# Reading the interface between a minibinder and a Nudix hydrolase

The surface covered by this 65-residue helical minibinder consists mostly of loops, with a few strand and helix residues, and mixes aromatic, acidic and basic side chains. It belongs to a Nudix hydrolase domain-containing protein from Actinomycetes.

Target sequence: MVATDGCASRFPELFAPGRWEWCRADVQFSLRPPDDELVTNIHVIGFADGGIVVCRDARREGHWFLPGGTREQGESVEECVRRELAEEAGASLVGPLHWLGAHFAETDRPRPGYEWQPHPYRAWLWCTAELRLDGEPSNPEDGEQVAEVRAAPPEEAVRLIAASEGEEFGQLVQLALESHESDASRRNLS

Starting binder sequence: MTNREIALKLLEIALKLNDMKEFDALIVAIEKFVAAHPEIRKSVSAEEIDGVQREWAEKQAGKSR

Predicted structure:
């Protein structure tokens, strides 16, 4: 059994209480699964072709992000992931989604005009998955505009995401990579 | 103007606001408008509005430098 002891001490920026100003929320990353009704956003750290799938923002020079986004009313987690992967990465799932963790948030924004979204608590779900890069991102007009999709070498993916989104997200990618490598090592010990 | 064009233009106006309370009020109003007009919900989705909020926040942070 893979021990998860010490994850917080190995990834202190990821697990530190934080503040996301864009949504005016206090956030905390946790390995605890969120209740489904709190999950408003899902993102994927996807493995393809020996690398990690990252997307380059068409509107911001040098800005890379992990595919995912906002869950729509009535979507399951998997439906949201499949839609976002097609839109942002031109990718499809190979096999199951795996739970990694979640950012739990409490916002001081006013309640959204969408009555179906939870408030003031919500969660950003992080998953890992094997992906196939089998097309181009569809880039719908109302979504993120993606200029490039790469299965970047894992260490480069960590650096690109840390530089673009912050050190806590670079550590998140590193945690996903270590979890993936640990699972591969265990399969080979049979 | 179509309801879609109205909602998109209102989002453009929201991005130009500097005051947080004014921005918040307009976003909530746009969300209510979209909820009342189901034909535009796919083109002015929760995802698009989250993106506008992120873009607005980034612009405000750039002004604070």
């Amino acid at each position: 059994m893979v021990a998860t002891d010490g994850c917080a001490s190995r990834f202190p920026e990821l697990f530190a209480p934080g503040r996301w100003e864009w949504c005016r929320a206090d956030v905390q990353f946790s390995l605890r699964p969120p209740d489904d009704e709190l999950v408003t956003n899902i993102h994927v750290i996807g493995f393809a072709d020996g690398g990690i799938v990252v997307c380059r923002d068409a509107r911001r020079e040098g800005h890379w992000f992990l595919p995912g986004g906002t869950r729509e009313q009535g979507e399951s987690v998997e439906e949201c992931v499949r839609r976002e992967l097609a839109e942002e990465a031109g990718a499809s799932l190979v096999g199951p989604l795996h739970w990694l963790g979640a950012h739990f948030a409490e916002t001081d924004r006013p309640r959204p005009g969408y009555e179906w979204q939870p408030h003031p608590y919500r969660a950003w779900l992080w998953c890992t998955a094997e992906l196939r890069l089998d097309g181009e991102p569809s880039n719908p007009e109302d979504g993120e505009q993606v200029a490039e999709v790469r299965a970047a070498p894992p260490e480069e993916a960590v650096r690109l995401i840390a530089a673009s989104e912050g050190e806590e997200f670079g550590q998140l990618v590193q945690l996903a990579l270590e979890s993936h490598e640990s699972d591969a090592s265990r399969r080979n010990l049979s | 103007m179509t309801n879609r064009e109205i909602a998109l233009k209102l989002l453009e106006i929201a991005l130009k606001l500097n005051d947080m309370k004014e921005f918040d009020a307009l976003i909530v109003a746009i969300e209510k408008f979209v909820a009342a007009h189901p034909e535009i919900r796919k083109s002015v989705s929760a995802e698009e509005i989250d993106g506008v909020q992120r873009e607005w926040a980034e612009k405000q942070a750039g002004k604070s430098r």

All structures and binding changes here are computational predictions, unconfirmed by measurement. Mutations are always in the binder. Each variant is made from and compared with the baseline, the best design so far, which at first is the starting sequence.

## Val28Ser

What effect does Val28Ser have on the binder's predicted affinity for the target?

Result: Predicted affinity decreases. Val28, in helix 2, only grazes target Pro110, Arg111 and Gly113. The variant cannot be placed reliably, but serine is smaller, more polar and a poor helix former, so it may support this part of the binder less well.

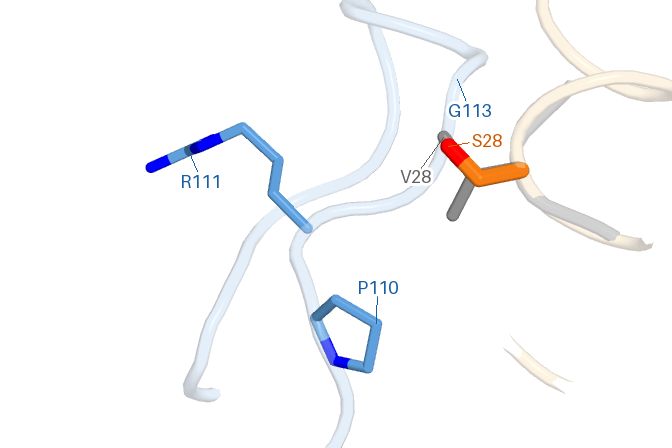
Val28Ser overlaid on the baseline pose near target Pro110, Arg111 and Gly113, with the old side chain gray, the new one orange and target residues blue. Throughout, dashed lines are the polar contacts of just the one model drawn; the text goes by what most predictions agree on, which may be fewer bonds.

## Glu48Pro

Which is expected to bind more tightly, the Glu48Pro variant or the baseline?

Result: The baseline is. Glu48, in helix 4, rests against target Asp142. No dependable pose emerges for the variant. Proline lacks the backbone amide hydrogen used in helical hydrogen bonds and may distort this stretch.

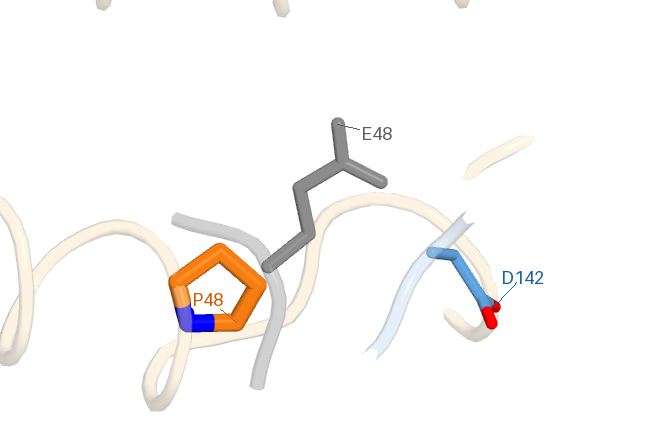
Glu48Pro beside target Asp142.

## Gln53Glu

How does Gln53Glu fare against the target compared with the baseline?

Result: It is predicted to fare worse. Gln53, in helix 4, hydrogen-bonds to target Arg109. Glutamate might seem a natural partner for arginine, but the variant's placement is uncertain, and the contacts do not explain the loss.

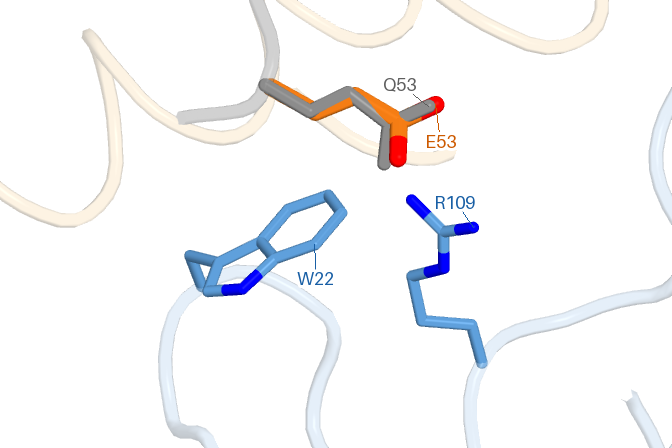
Gln53Glu overlaid on the baseline pose, with target Trp22 and Arg109.

## Arg54Glu

If Arg54Glu were made, would you expect a stronger or weaker binder?

Result: Weaker, by prediction. Arg54, in helix 4, lies against target Trp22. The new contacts are unresolved, but a shorter, negative side chain probably suits the electron-rich indole ring less well than arginine does.

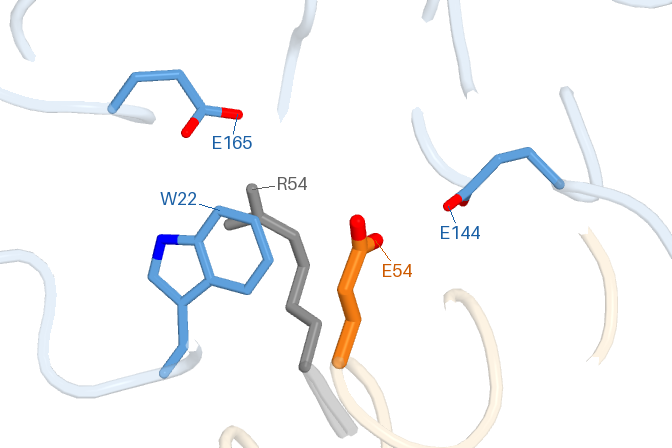
Arg54Glu with target Trp22, Glu144 and Glu165.

## Ala46Trp

How does the Ala46Trp variant compare with the baseline in predicted affinity?

Result: It falls short. Ala46, at the start of helix 4, nestles against target Tyr114 and Trp116. The variant has no trustworthy pose, and a plausible reading is that tryptophan is too bulky for a site that accommodates a methyl group.

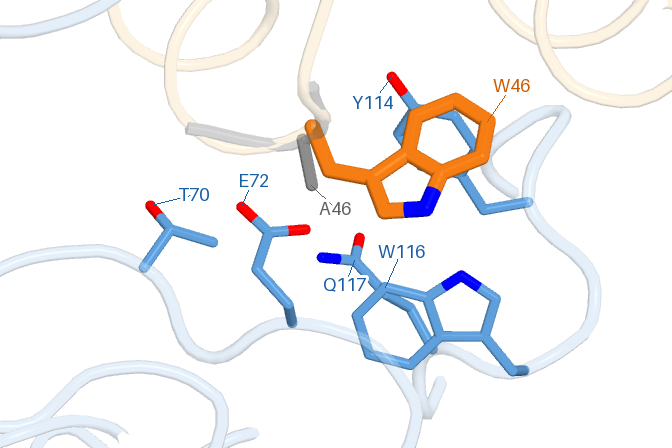
Ala46Trp overlaid on the baseline pose, with target Glu72, Tyr114 and Trp116.

## Arg4Asn and Glu47Tyr

What's the binding verdict on Arg4Asn with Glu47Tyr?

Result: Unfavorable, with weaker predicted binding. Arg4, in helix 1, forms a salt bridge with target Glu141. Glu47, in helix 4, touches target Thr70 near the target's acidic Glu84, Glu87 and Glu88. Losing the bridge or adding a bulky ring could be responsible, but the pose is uncertain and neither mutation is tested alone.

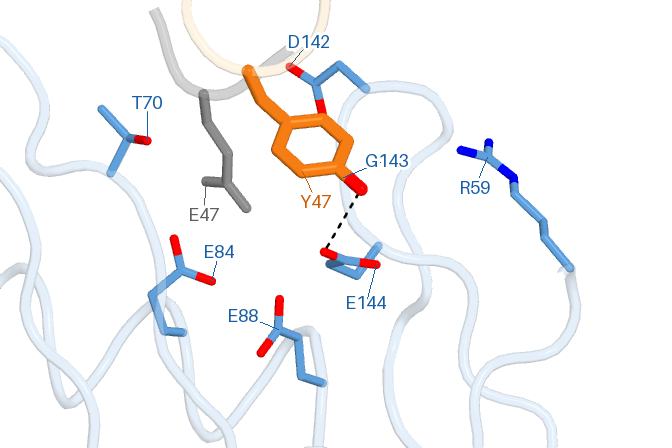
Glu47Tyr with target Thr70, Glu84, Glu88 and Asp142.

## Val28Leu and Arg54Met

What effect do Val28Leu and Arg54Met together have on affinity?

Result: Computed affinity decreases. Leucine enlarges a side chain at the edge of the target's Pro110 loop, while methionine removes the positive charge beside target Trp22. With no reliable structure and two simultaneous changes, the cause stays open.

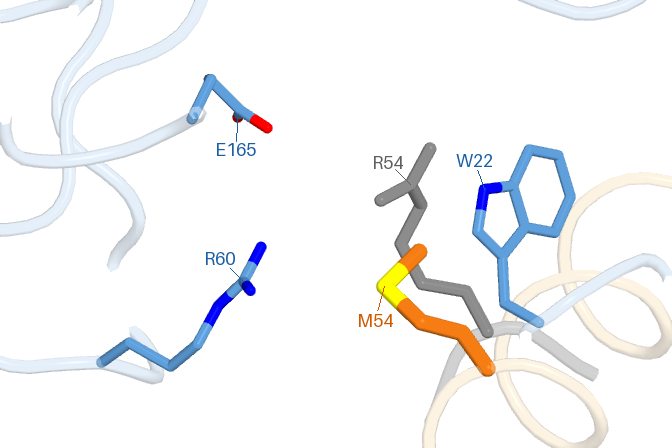
Arg54Met with target Trp22, Arg60 and Glu165.

## Glu48Lys

Which is expected to bind more tightly, the Glu48Lys variant or the baseline?

Result: The Glu48Lys variant, by a wide margin, and it becomes the baseline. Lysine lies against target Asp142 just as glutamate does, but a positive charge probably suits this acidic loop better, even without a modelled salt bridge.

Elsewhere, binder Val28 gains contact with target Pro112. Binder Ala46 hydrogen-bonds through its backbone to target Glu72 while losing contact with target Tyr114, and binder Glu47 hydrogen-bonds to the backbone of target Thr70.

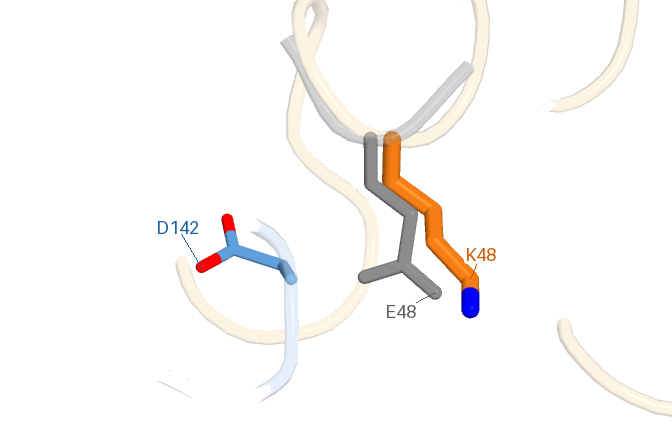
Glu48Lys beside target Asp142.

## Ala35Gln

Briefly, how does Ala35Gln fare against the target compared with the baseline?

Result: It is predicted to fare better, and joins Glu48Lys in the baseline. Ala35, in helix 2, scarcely reaches target Tyr114, whereas the longer glutamine hydrogen-bonds to target Trp116. That bond may account for the gain, which comes even though binder Val28 loses its packing against target Pro112 and binder Glu47 now sits close to target Glu87.

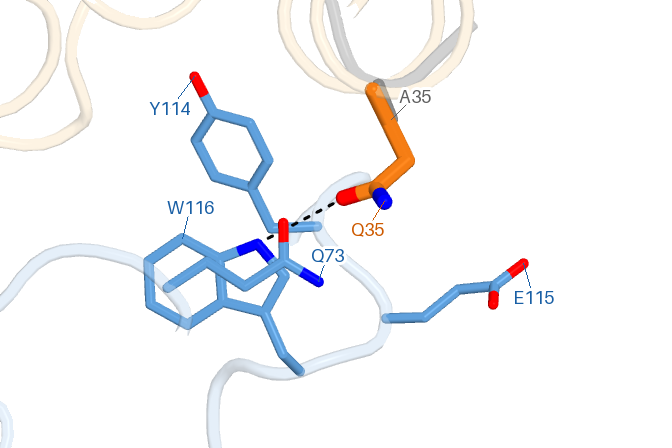
Ala35Gln with target Gln73, Tyr114, Glu115 and Trp116.

## Ile49Tyr

If Ile49Tyr were made, would you expect a stronger or weaker binder?

Result: Much weaker, by prediction. Both side chains, on helix 4, contact target Tyr114. However, binder Asp24 loses a salt bridge to target Arg109, binder Val34 loses contact with target Tyr114, and binder Arg41 loses a hydrogen bond to target Gln73. The larger ring may keep its own contact by displacing others.

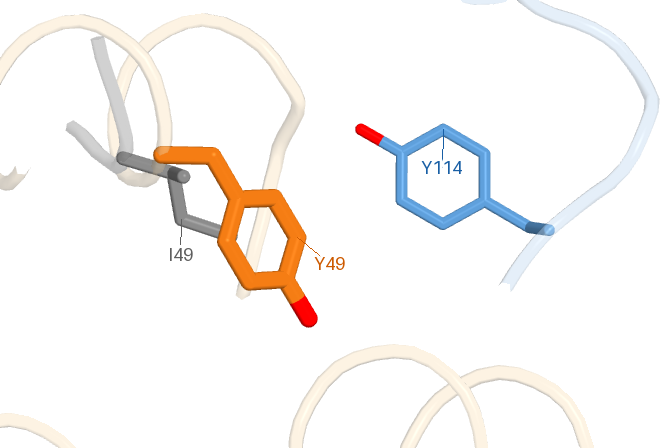
Ile49Tyr beside target Tyr114.

## Glu58Lys

How does the Glu58Lys variant compare with the baseline in predicted affinity?

Result: It falls far short. Glu58, in helix 4, forms a salt bridge with target Arg60 in the starting design and only brushes it in the baseline. Lysine lies directly against that arginine, so repulsion between positive charges is the likely cost.

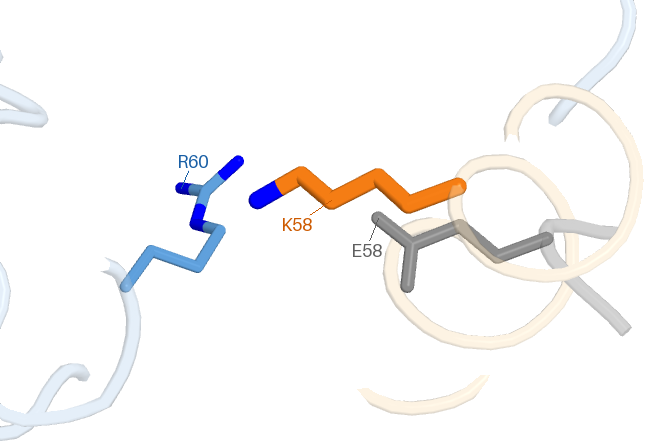
Glu58Lys beside target Arg60.

## Ala57Val

What's the binding verdict on Ala57Val?

Result: Unfavorable, with much weaker predicted binding. Ala57, in helix 4, sits against target Trp22. The variant finds no convincing pose. Branched valine may crowd the ring, and it is also less suited to a helix than alanine.

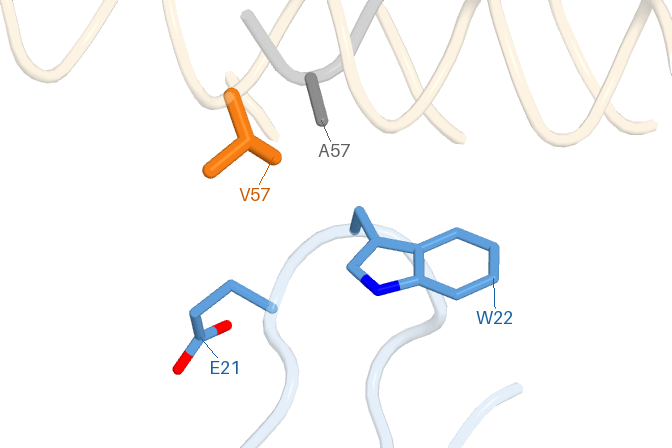
Ala57Val with target Glu21 and Trp22.

## Gln35Leu and Ala46Asp

What effect do Gln35Leu and Ala46Asp together have on affinity?

Result: Predicted affinity decreases sharply. Leucine cannot reproduce Gln35's side-chain hydrogen bond to target Trp116. Ala46 touches the same tryptophan and bonds through its backbone to target Glu72, so aspartate would bring a negative charge near an acid. The variant's position is unresolved, and either mutation or both could be responsible.

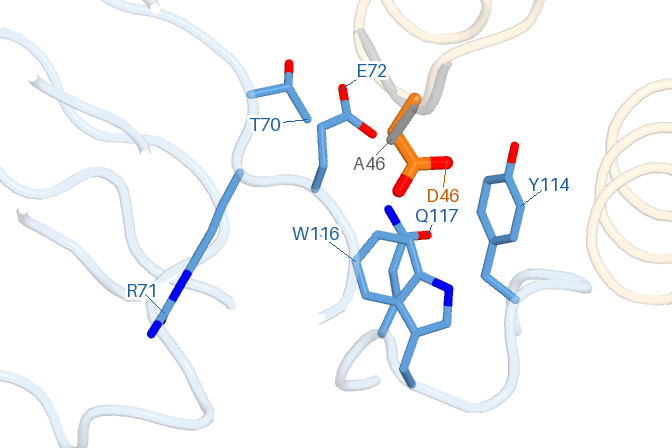
Ala46Asp overlaid on the baseline pose, with target Glu72, Tyr114 and Trp116.

## Glu31Trp

Which is expected to bind more tightly, the Glu31Trp variant or the baseline?

Result: The baseline, by far. Glu31, in helix 2, lies along target Pro112, Gly113 and Tyr114 and hydrogen-bonds to the backbone of that glycine. No reliable arrangement emerges for tryptophan, which probably cannot match either the fit or the bond.

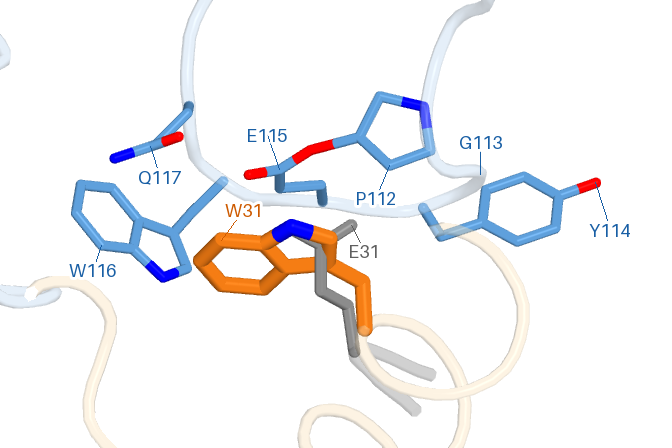
Glu31Trp beside the target loop from Pro112 to Gln117.

## Ser45Tyr

How does Ser45Tyr fare compared with the baseline?

Result: It is predicted to fare far worse. Ser45, in the loop before helix 4, hydrogen-bonds to target Asp142. Tyrosine also has a hydroxyl, but holds it at the end of a large ring, probably too far out for the same bond. Its actual contacts remain uncertain.

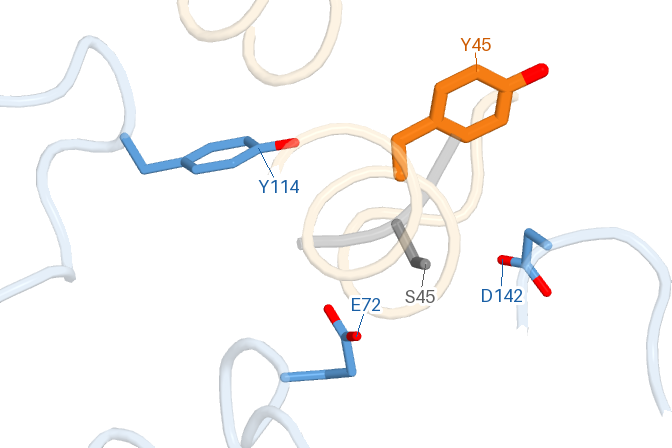
Ser45Tyr overlaid on the baseline pose, with target Glu72, Tyr114 and Asp142.

## Glu47Ser

If Glu47Ser were made, would you expect a stronger or weaker binder?

Result: Neither. Predicted binding is comparable, and the baseline stays. Serine removes a negative charge near target Glu72, Glu84, Glu87 and Glu88 and keeps the backbone bond to Glu72, but gives up the packing and hydrogen bond with target Thr70.

Binder Ala46 regains target Tyr114, while binder Asp24 loses its bridge to target Arg109, and binder Asp50 and Gln53 lose contact with target Trp22. Reduced repulsion may roughly cancel these losses.

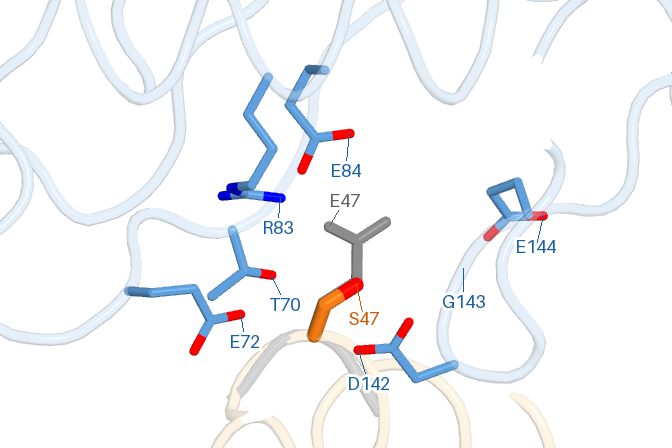
Glu47Ser with target Thr70, Glu72, Arg83 and Glu84.

## Glu31Lys and Ala46Gly

How does the variant with Glu31Lys and Ala46Gly compare with the baseline in predicted affinity?

Result: It falls well short. Lysine probably cannot keep Glu31's hydrogen bond to the backbone of target Gly113. Glycine removes the methyl group that touches target Trp116 and may loosen helix 4. The complex cannot be modelled with confidence, and the two effects cannot be separated.

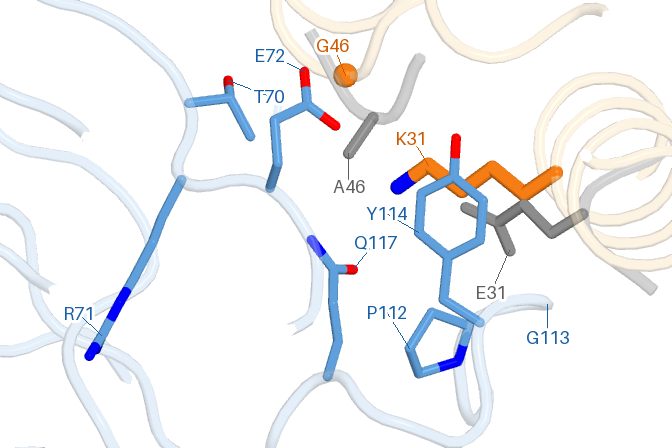
Glu31Lys and Ala46Gly with target Glu72, Pro112, Gly113 and Tyr114.

## Val34Ser and Glu47Lys

What's the binding verdict on Val34Ser with Glu47Lys?

Result: Favorable, with stronger predicted binding, and both mutations enter the baseline. Where Glu47 faces like charges, Lys47 forms salt bridges with target Glu84, Glu87 and Glu88. It also touches target Thr70 and Gly143 and keeps the backbone bond to target Glu72, though it approaches the target's positive Arg83. In helix 2, Ser34 retains only a trace of valine's contact with target Tyr114.

Binder Gln35 now touches target Glu115 and hydrogen-bonds to its backbone. As with Glu47Ser, binder Ala46 regains target Tyr114, while binder Asp24, Asp50 and Gln53 lose the same contacts. The charge reversal is a plausible source of the gain, but neither mutation is tested alone, so the credit belongs to the pair.

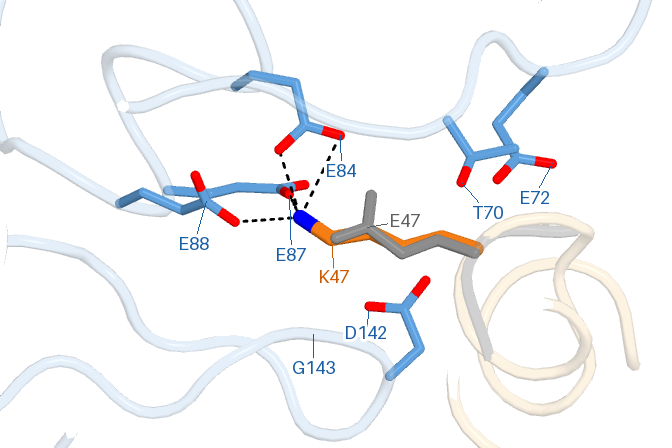
Glu47Lys with target Thr70, Glu84, Glu87 and Glu88.

## The final design

The best design overall carries Val34Ser, Ala35Gln, Glu47Lys and Glu48Lys. It is predicted to bind far better than the starting design, and its interface is modelled with confidence.

Final binder sequence: MTNREIALKLLEIALKLNDMKEFDALIVAIEKFSQAHPEIRKSVSAKKIDGVQREWAEKQAGKSR

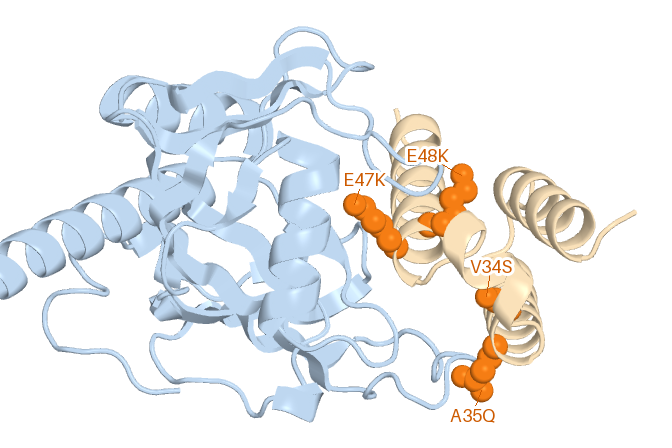
The final complex, with the target pale blue, the binder pale orange and side chains that differ from the start as orange spheres.

## What this target wants from a binder

The predictions favor positive charge early in helix 4, facing the target's acids. The clearest case is binder Lys48 beside target Asp142. Binder Lys47, favored together with Ser34, reaches target Glu84, Glu87 and Glu88. Charge matching is local: binder Arg4 and Arg54 pair with target Glu141 and Glu144, whereas binder Asp24 and Asp50 pair with target Arg24 and Arg122.

Along the target loop from Pro112 to Trp116, the predictions favor hydrogen-bonding side chains at binder Glu31 and Gln35, a small Ala46 and an aliphatic Ile49. They also favor keeping binder Ser45 for its bond to target Asp142, neutral Gln53 for target Arg109, and Arg54 and a small Ala57 against target Trp22.

They disfavor the large aromatic residues tried at binder positions 31, 45, 46 and 49, along with serine at 28, proline at 48, glutamate at 53 or 54, valine at 57, and lysine at 58, where it meets the like charge of target Arg60.